# Side-chain choices in an antibody Fv against a bacterial PIN domain-containing protein

The target, a bacterial PIN domain-containing protein: MKALVDTNIIIDALTGREPFREAAEEIFMLAANQIEDLYITASSAIDIYYLIRKHLHDSEQAKNAISKLFELFYILDVTSEDCRQALLLDIKDYEDAVISCCASCNQMDYIVTRNIKDYNESKIKAVLPDEFIKFVSGEE

The starting Fv, with its heavy (HC) and light (LC) chains each numbered sequentially: VH: EVTLKESGPALVKPTQTLTLTCTFSGFPFVNPFVALGWIRQPPGKALEWLANIDSDDDKQYNPSLKNRLTISKDTSKNQVVLTMTNMDPVDTATYYCARLFLYVIYVWGQGTMVTVSS VL: DIQMTQSPSSLSASVGDRVTITCLASEDISDNLAWYQQKPGKAPKLLIYAADDLESGVPSRFSGSGSGTDYTLTISSLQPEDFATYYCQQHNYYPTTFGGGTKVEIK

All structures and binding effects here are computed predictions, not measurements.

## 1. HC P32S

HC Pro32, in CDR-H1, rests against target Phe28, Lys68 and Leu72. Assume it becomes serine. Is binding predicted to drop?

Result: Yes, it is predicted to drop, and proline stays. The variant cannot be placed reliably on the target. Serine probably gives up both the ring's nonpolar surface and its restraint on the loop.

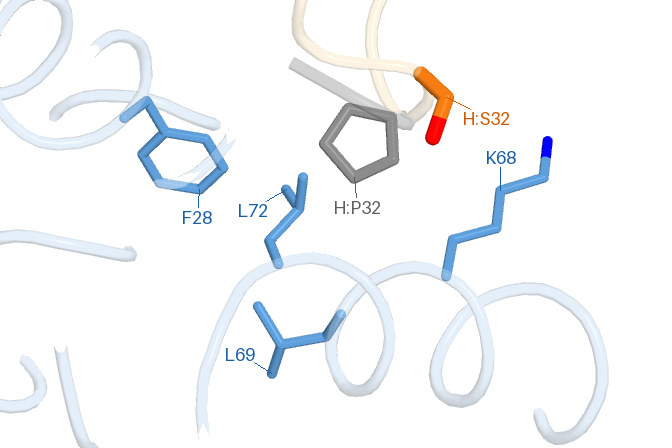
HC P32S, with the old side chain in gray, the new in orange, and target Phe28, Lys68, Leu69 and Leu72 in blue. Throughout, dashed lines are the polar contacts of just the one model drawn; some don't hold up in repeat predictions, and the text doesn't count them.

## 2. HC L102I

In CDR-H3, HC Leu102 lies against target Ile52, His55 and Leu56, at the end of a helix. Can the L102I variant out-bind the running best?

Result: No, it is predicted to fall short. No dependable binding geometry emerges. The two side chains are isomers, so shape is the likely issue: isoleucine branches closer to the backbone.

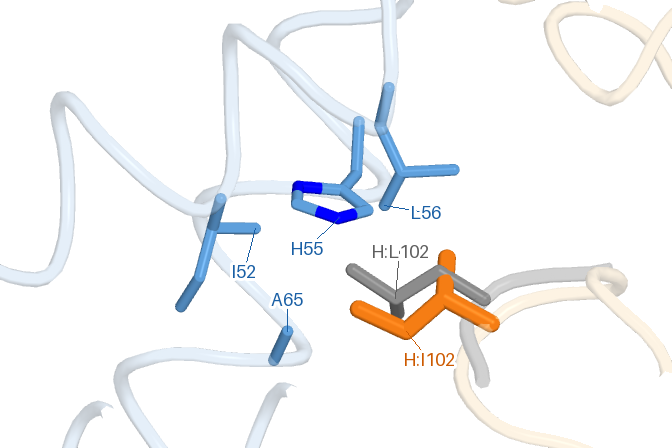
HC L102I beside target Ile52, His55, Leu56 and Ala65.

## 3. HC V30N

HC Val30, in CDR-H1, touches Phe28, Met29 and Ala32 on a target helix. Would you rate V30N as positive, negative or null for affinity?

Result: Negative, by prediction, so valine stays. The modelled complex is too uncertain to read, but a polar amide would plausibly shed water here without finding a hydrogen-bond partner.

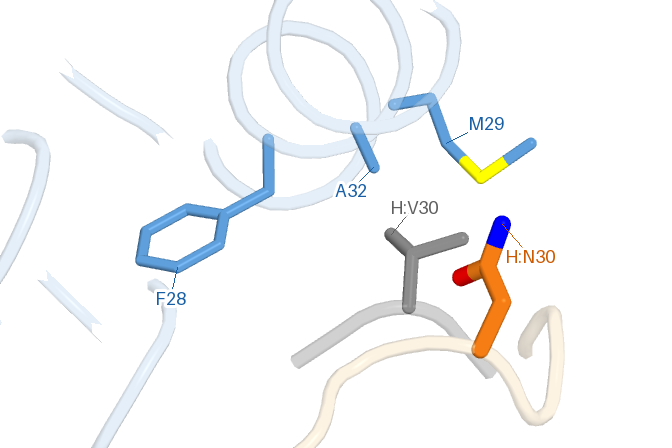
HC V30N near target Phe28, Met29 and Ala32.

## 4. LC H91Y

LC His91, in CDR-L3, leans on target His55 and hydrogen-bonds to its backbone. Suppose tyrosine replaces it. Is binding predicted to drop?

Result: No, it is predicted to rise sharply, and H91Y joins the running best. LC Tyr91 keeps that hydrogen bond, now packs against target Leu56, and adds a backbone hydrogen bond to target Gln61. The longer ring probably fills this site better. Distant contacts shift too: HC Phe33 gains target Ile48, while HC Arg99 loses its salt bridge to target Glu25.

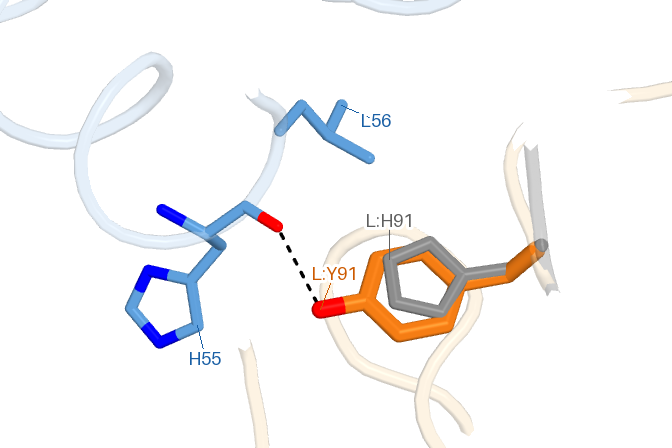
LC H91Y with target His55 and Leu56, the old binder overlaid on the new pose.

## 5. LC Y91V

LC Tyr91 now engages target His55, Leu56 and Gln61. Can a variant with compact, nonpolar valine here out-bind the running best?

Result: No, it is predicted to fall far short. Its position on the target is unresolved. Valine is probably too short to span the gap, and its side chain cannot hydrogen-bond.

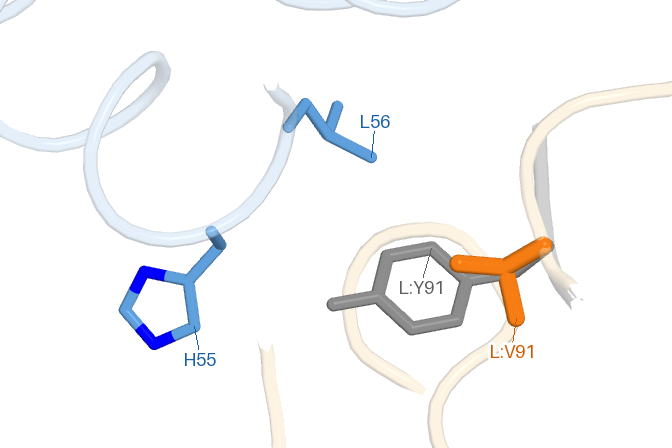
LC Y91V with target His55 and Leu56, the variant overlaid on the earlier pose.

## 6. HC P28L

HC Pro28, in CDR-H1, sits against the target's helical Glu25 and Met29. Is P28L positive, negative or null for affinity?

Result: Positive, as modelled, and the change is carried forward. HC Leu28 keeps both contacts, reaches target Glu26 and makes a backbone hydrogen bond to Glu25. Proline lacks a backbone NH, so the gain may come from supplying that donor as well as a longer side chain.

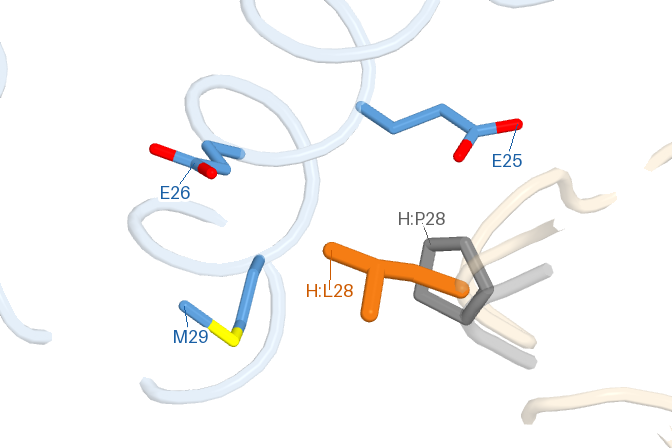
HC P28L alongside target Glu25, Glu26 and Met29.

## 7. HC P32D

In the running best, HC Pro32 nestles among target Leu14, Phe28, Lys68, Leu69 and Leu72. Assume aspartate is introduced. Is binding predicted to drop?

Result: Yes, it is predicted to drop steeply, with no trustworthy structure to inspect. Pairing with target Lys68 is conceivable, but burying a charge among nonpolar residues probably costs more. As with serine, the loop also loses proline's rigidity.

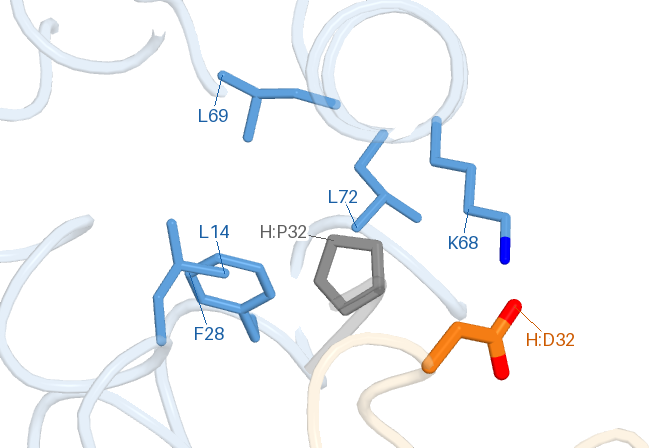
HC P32D amid target Leu14, Phe28, Lys68, Leu69 and Leu72.

## 8. LC Y91H

With HC Leu28 in place, LC Tyr91 touches target Leu56 and hydrogen-bonds to the His55 backbone. Can a return to histidine out-bind the running best?

Result: No, its computed binding is far weaker. Histidine keeps the hydrogen bond but lies against target His55 instead of Leu56. The salt bridge from HC Arg99 to target Glu25 returns without rescuing it. Together with the valine variant, this suggests that tyrosine's reach matters.

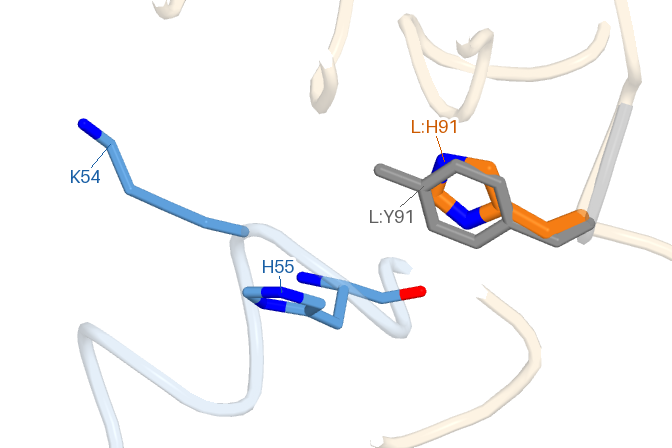
LC Y91H with target Lys54 and His55, the old binder overlaid on the new pose.

## 9. HC V30S

HC Val30 now contacts target Glu25, Phe28 and Met29. How would you rate V30S for affinity: positive, negative or null?

Result: Strongly negative, in the prediction. No clear binding arrangement is found. Serine and asparagine differ in size yet both lose ground, which points to a need for nonpolar surface here.

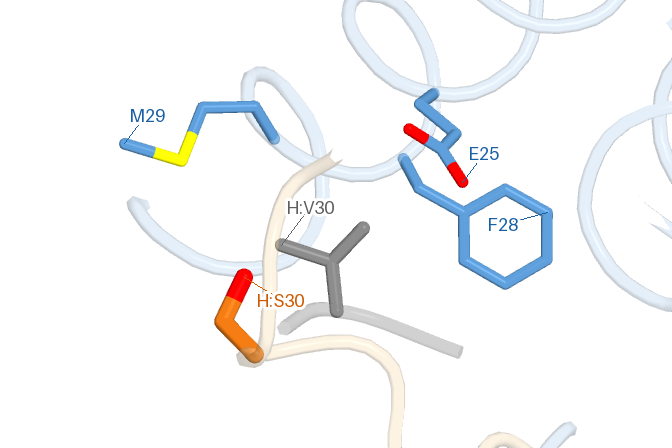
HC V30S next to target Glu25, Phe28 and Met29.

## 10. HC F101L

HC Phe101, in CDR-H3, spans target Leu14 and His55. Suppose it becomes leucine. Is binding predicted to drop?

Result: Yes, a large drop is predicted. HC Leu101 touches target Leu14 and Thr15 but loses His55, while HC Asn31 and Pro32 lose their hold on Leu14. The aromatic ring seems to bridge separate helices and help seat CDR-H1.

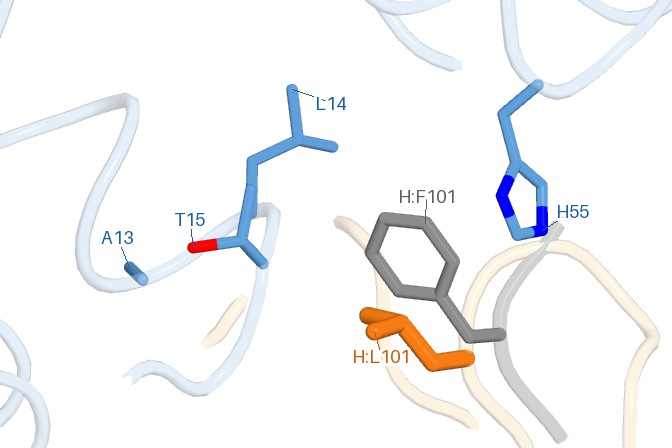
HC F101L with target Ala13, Leu14, Thr15 and His55.

## 11. LC Y93F

LC Tyr93, in CDR-L3, only grazes target Gln61. Can the Y93F variant, lacking the hydroxyl, out-bind the running best?

Result: No, a tie is predicted, and tyrosine stays. Phenylalanine makes equally faint contact, although LC Tyr91 regains its backbone hydrogen bond to target Gln61. The hydroxyl apparently contributes little at this edge.

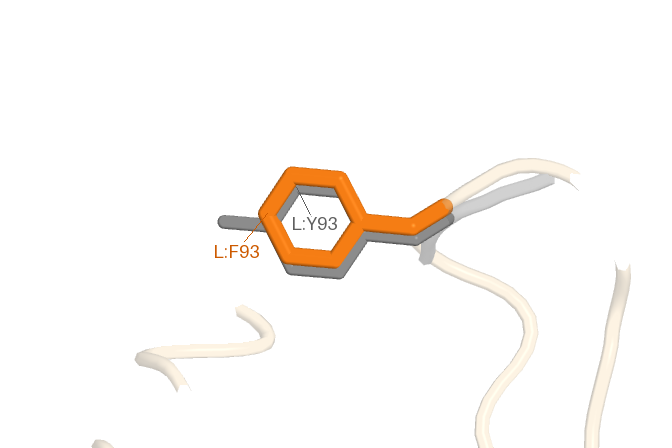
LC Y93F, with no target residue near enough to be drawn.

## 12. HC S55F

HC Ser55, in CDR-H2, has no lasting contact with the target. Would you call S55F positive, negative or null for affinity?

Result: Positive, by prediction, and it enters the running best. HC Phe55 settles against target Lys68 and Leu72, and the backbone hydrogen bond from LC Tyr91 to target Gln61 reappears. The ring probably extends the nonpolar interface, covering the leucine and the lysine's hydrocarbon stem.

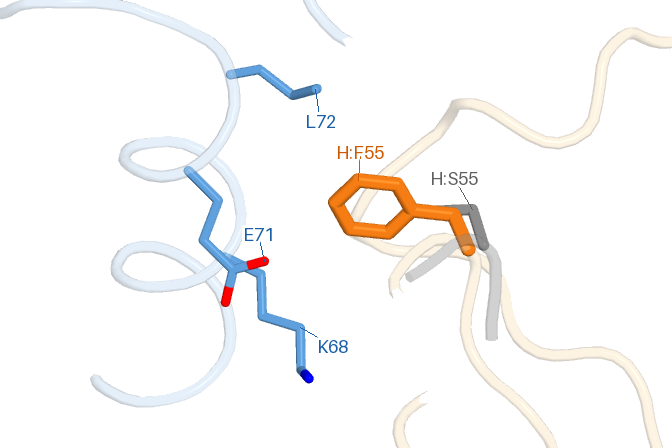
HC S55F beside target Lys68, Glu71 and Leu72.

## 13. HC D56Y

HC Asp56, also in CDR-H2, forms a salt bridge with target Lys68 but sits near the like-charged target Glu71. Assume tyrosine takes its place. Is binding predicted to drop?

Result: No, it is predicted to stay level, and aspartate is kept. HC Tyr56 packs against both target residues and hydrogen-bonds to the Lys68 backbone. However, HC Asp58 also loses its salt bridge to Lys68, and HC Phe55 leaves target Leu72. New packing and relief of repulsion may simply offset these losses.

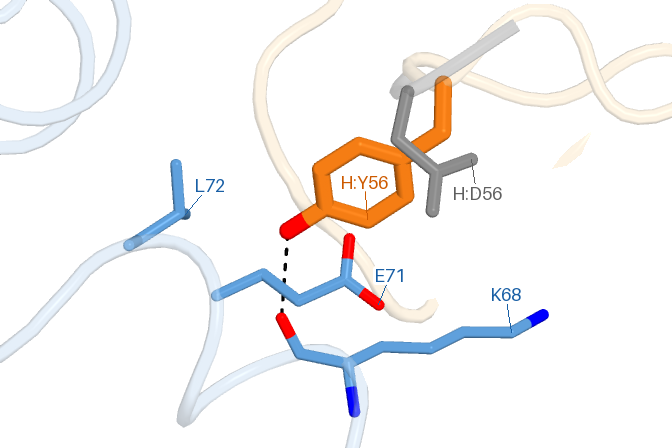
HC D56Y near target Lys68, Glu71 and Leu72.

## 14. HC L102V

HC Leu102 still meets target Ile52, His55 and Leu56. Can the smaller L102V variant out-bind the running best?

Result: No, it is expected to bind less well. Valine keeps target His55 and Leu56 but no longer reaches Ile52. Since isoleucine also falls short, the site seems to favor leucine's combination of length and branching farther from the backbone.

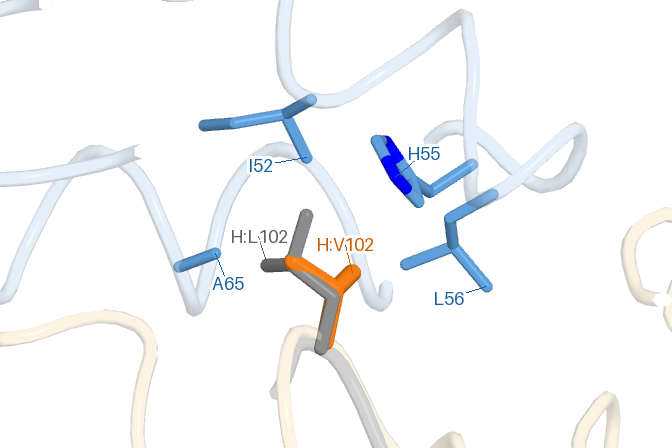
HC L102V with target Ile52, His55, Leu56 and Ala65.

## 15. HC Y106Q

HC Tyr106, in CDR-H3, merely brushes target His55 in the running best. Is Y106Q positive, negative or null for affinity?

Result: Null, as computed, so tyrosine remains. Glutamine's contact with target His55 is just as marginal, suggesting that the ring adds little here.

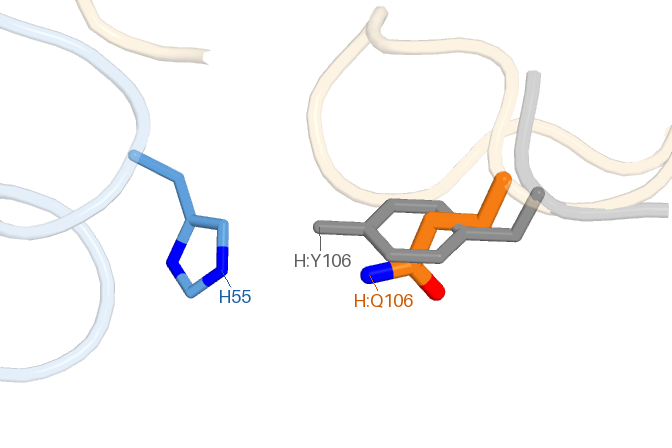
HC Y106Q next to target His55.

## What the predictions favor

The overall best design carries LC H91Y, HC P28L and HC S55F. It is predicted to bind far better than the start, and its interface is modelled with confidence.

Its sequence: VH: EVTLKESGPALVKPTQTLTLTCTFSGFLFVNPFVALGWIRQPPGKALEWLANIDFDDDKQYNPSLKNRLTISKDTSKNQVVLTMTNMDPVDTATYYCARLFLYVIYVWGQGTMVTVSS VL: DIQMTQSPSSLSASVGDRVTITCLASEDISDNLAWYQQKPGKAPKLLIYAADDLESGVPSRFSGSGSGTDYTLTISSLQPEDFATYYCQQYNYYPTTFGGGTKVEIK

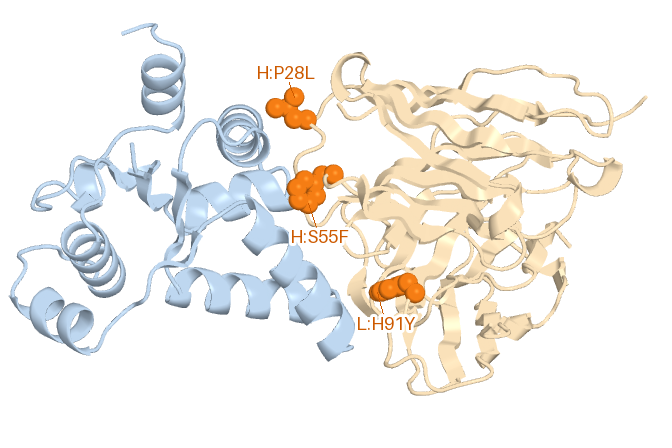
The whole final complex, with the target pale blue, the binder pale orange and side chains that differ from the start as orange spheres.

Along the target's helices, the predictions favor close nonpolar packing. HC Leu28 and Val30 cover the surface around target Met29, with position 28 also offering a backbone hydrogen bond. HC Pro32 and an aromatic ring at HC 55 meet target Lys68 and Leu72, while CDR-H2 aspartates pair with that lysine's charge.

Around target His55 and Leu56, they favor reach and shape: tyrosine at LC 91, phenylalanine at HC 101 and leucine at HC 102. LC 93, HC 56 and HC 106 tolerate the replacements tried, without benefit.

The predictions argue against polar or charged side chains at HC 30 and 32, smaller ones at LC 91 and HC 101, and branching next to the backbone at HC 102.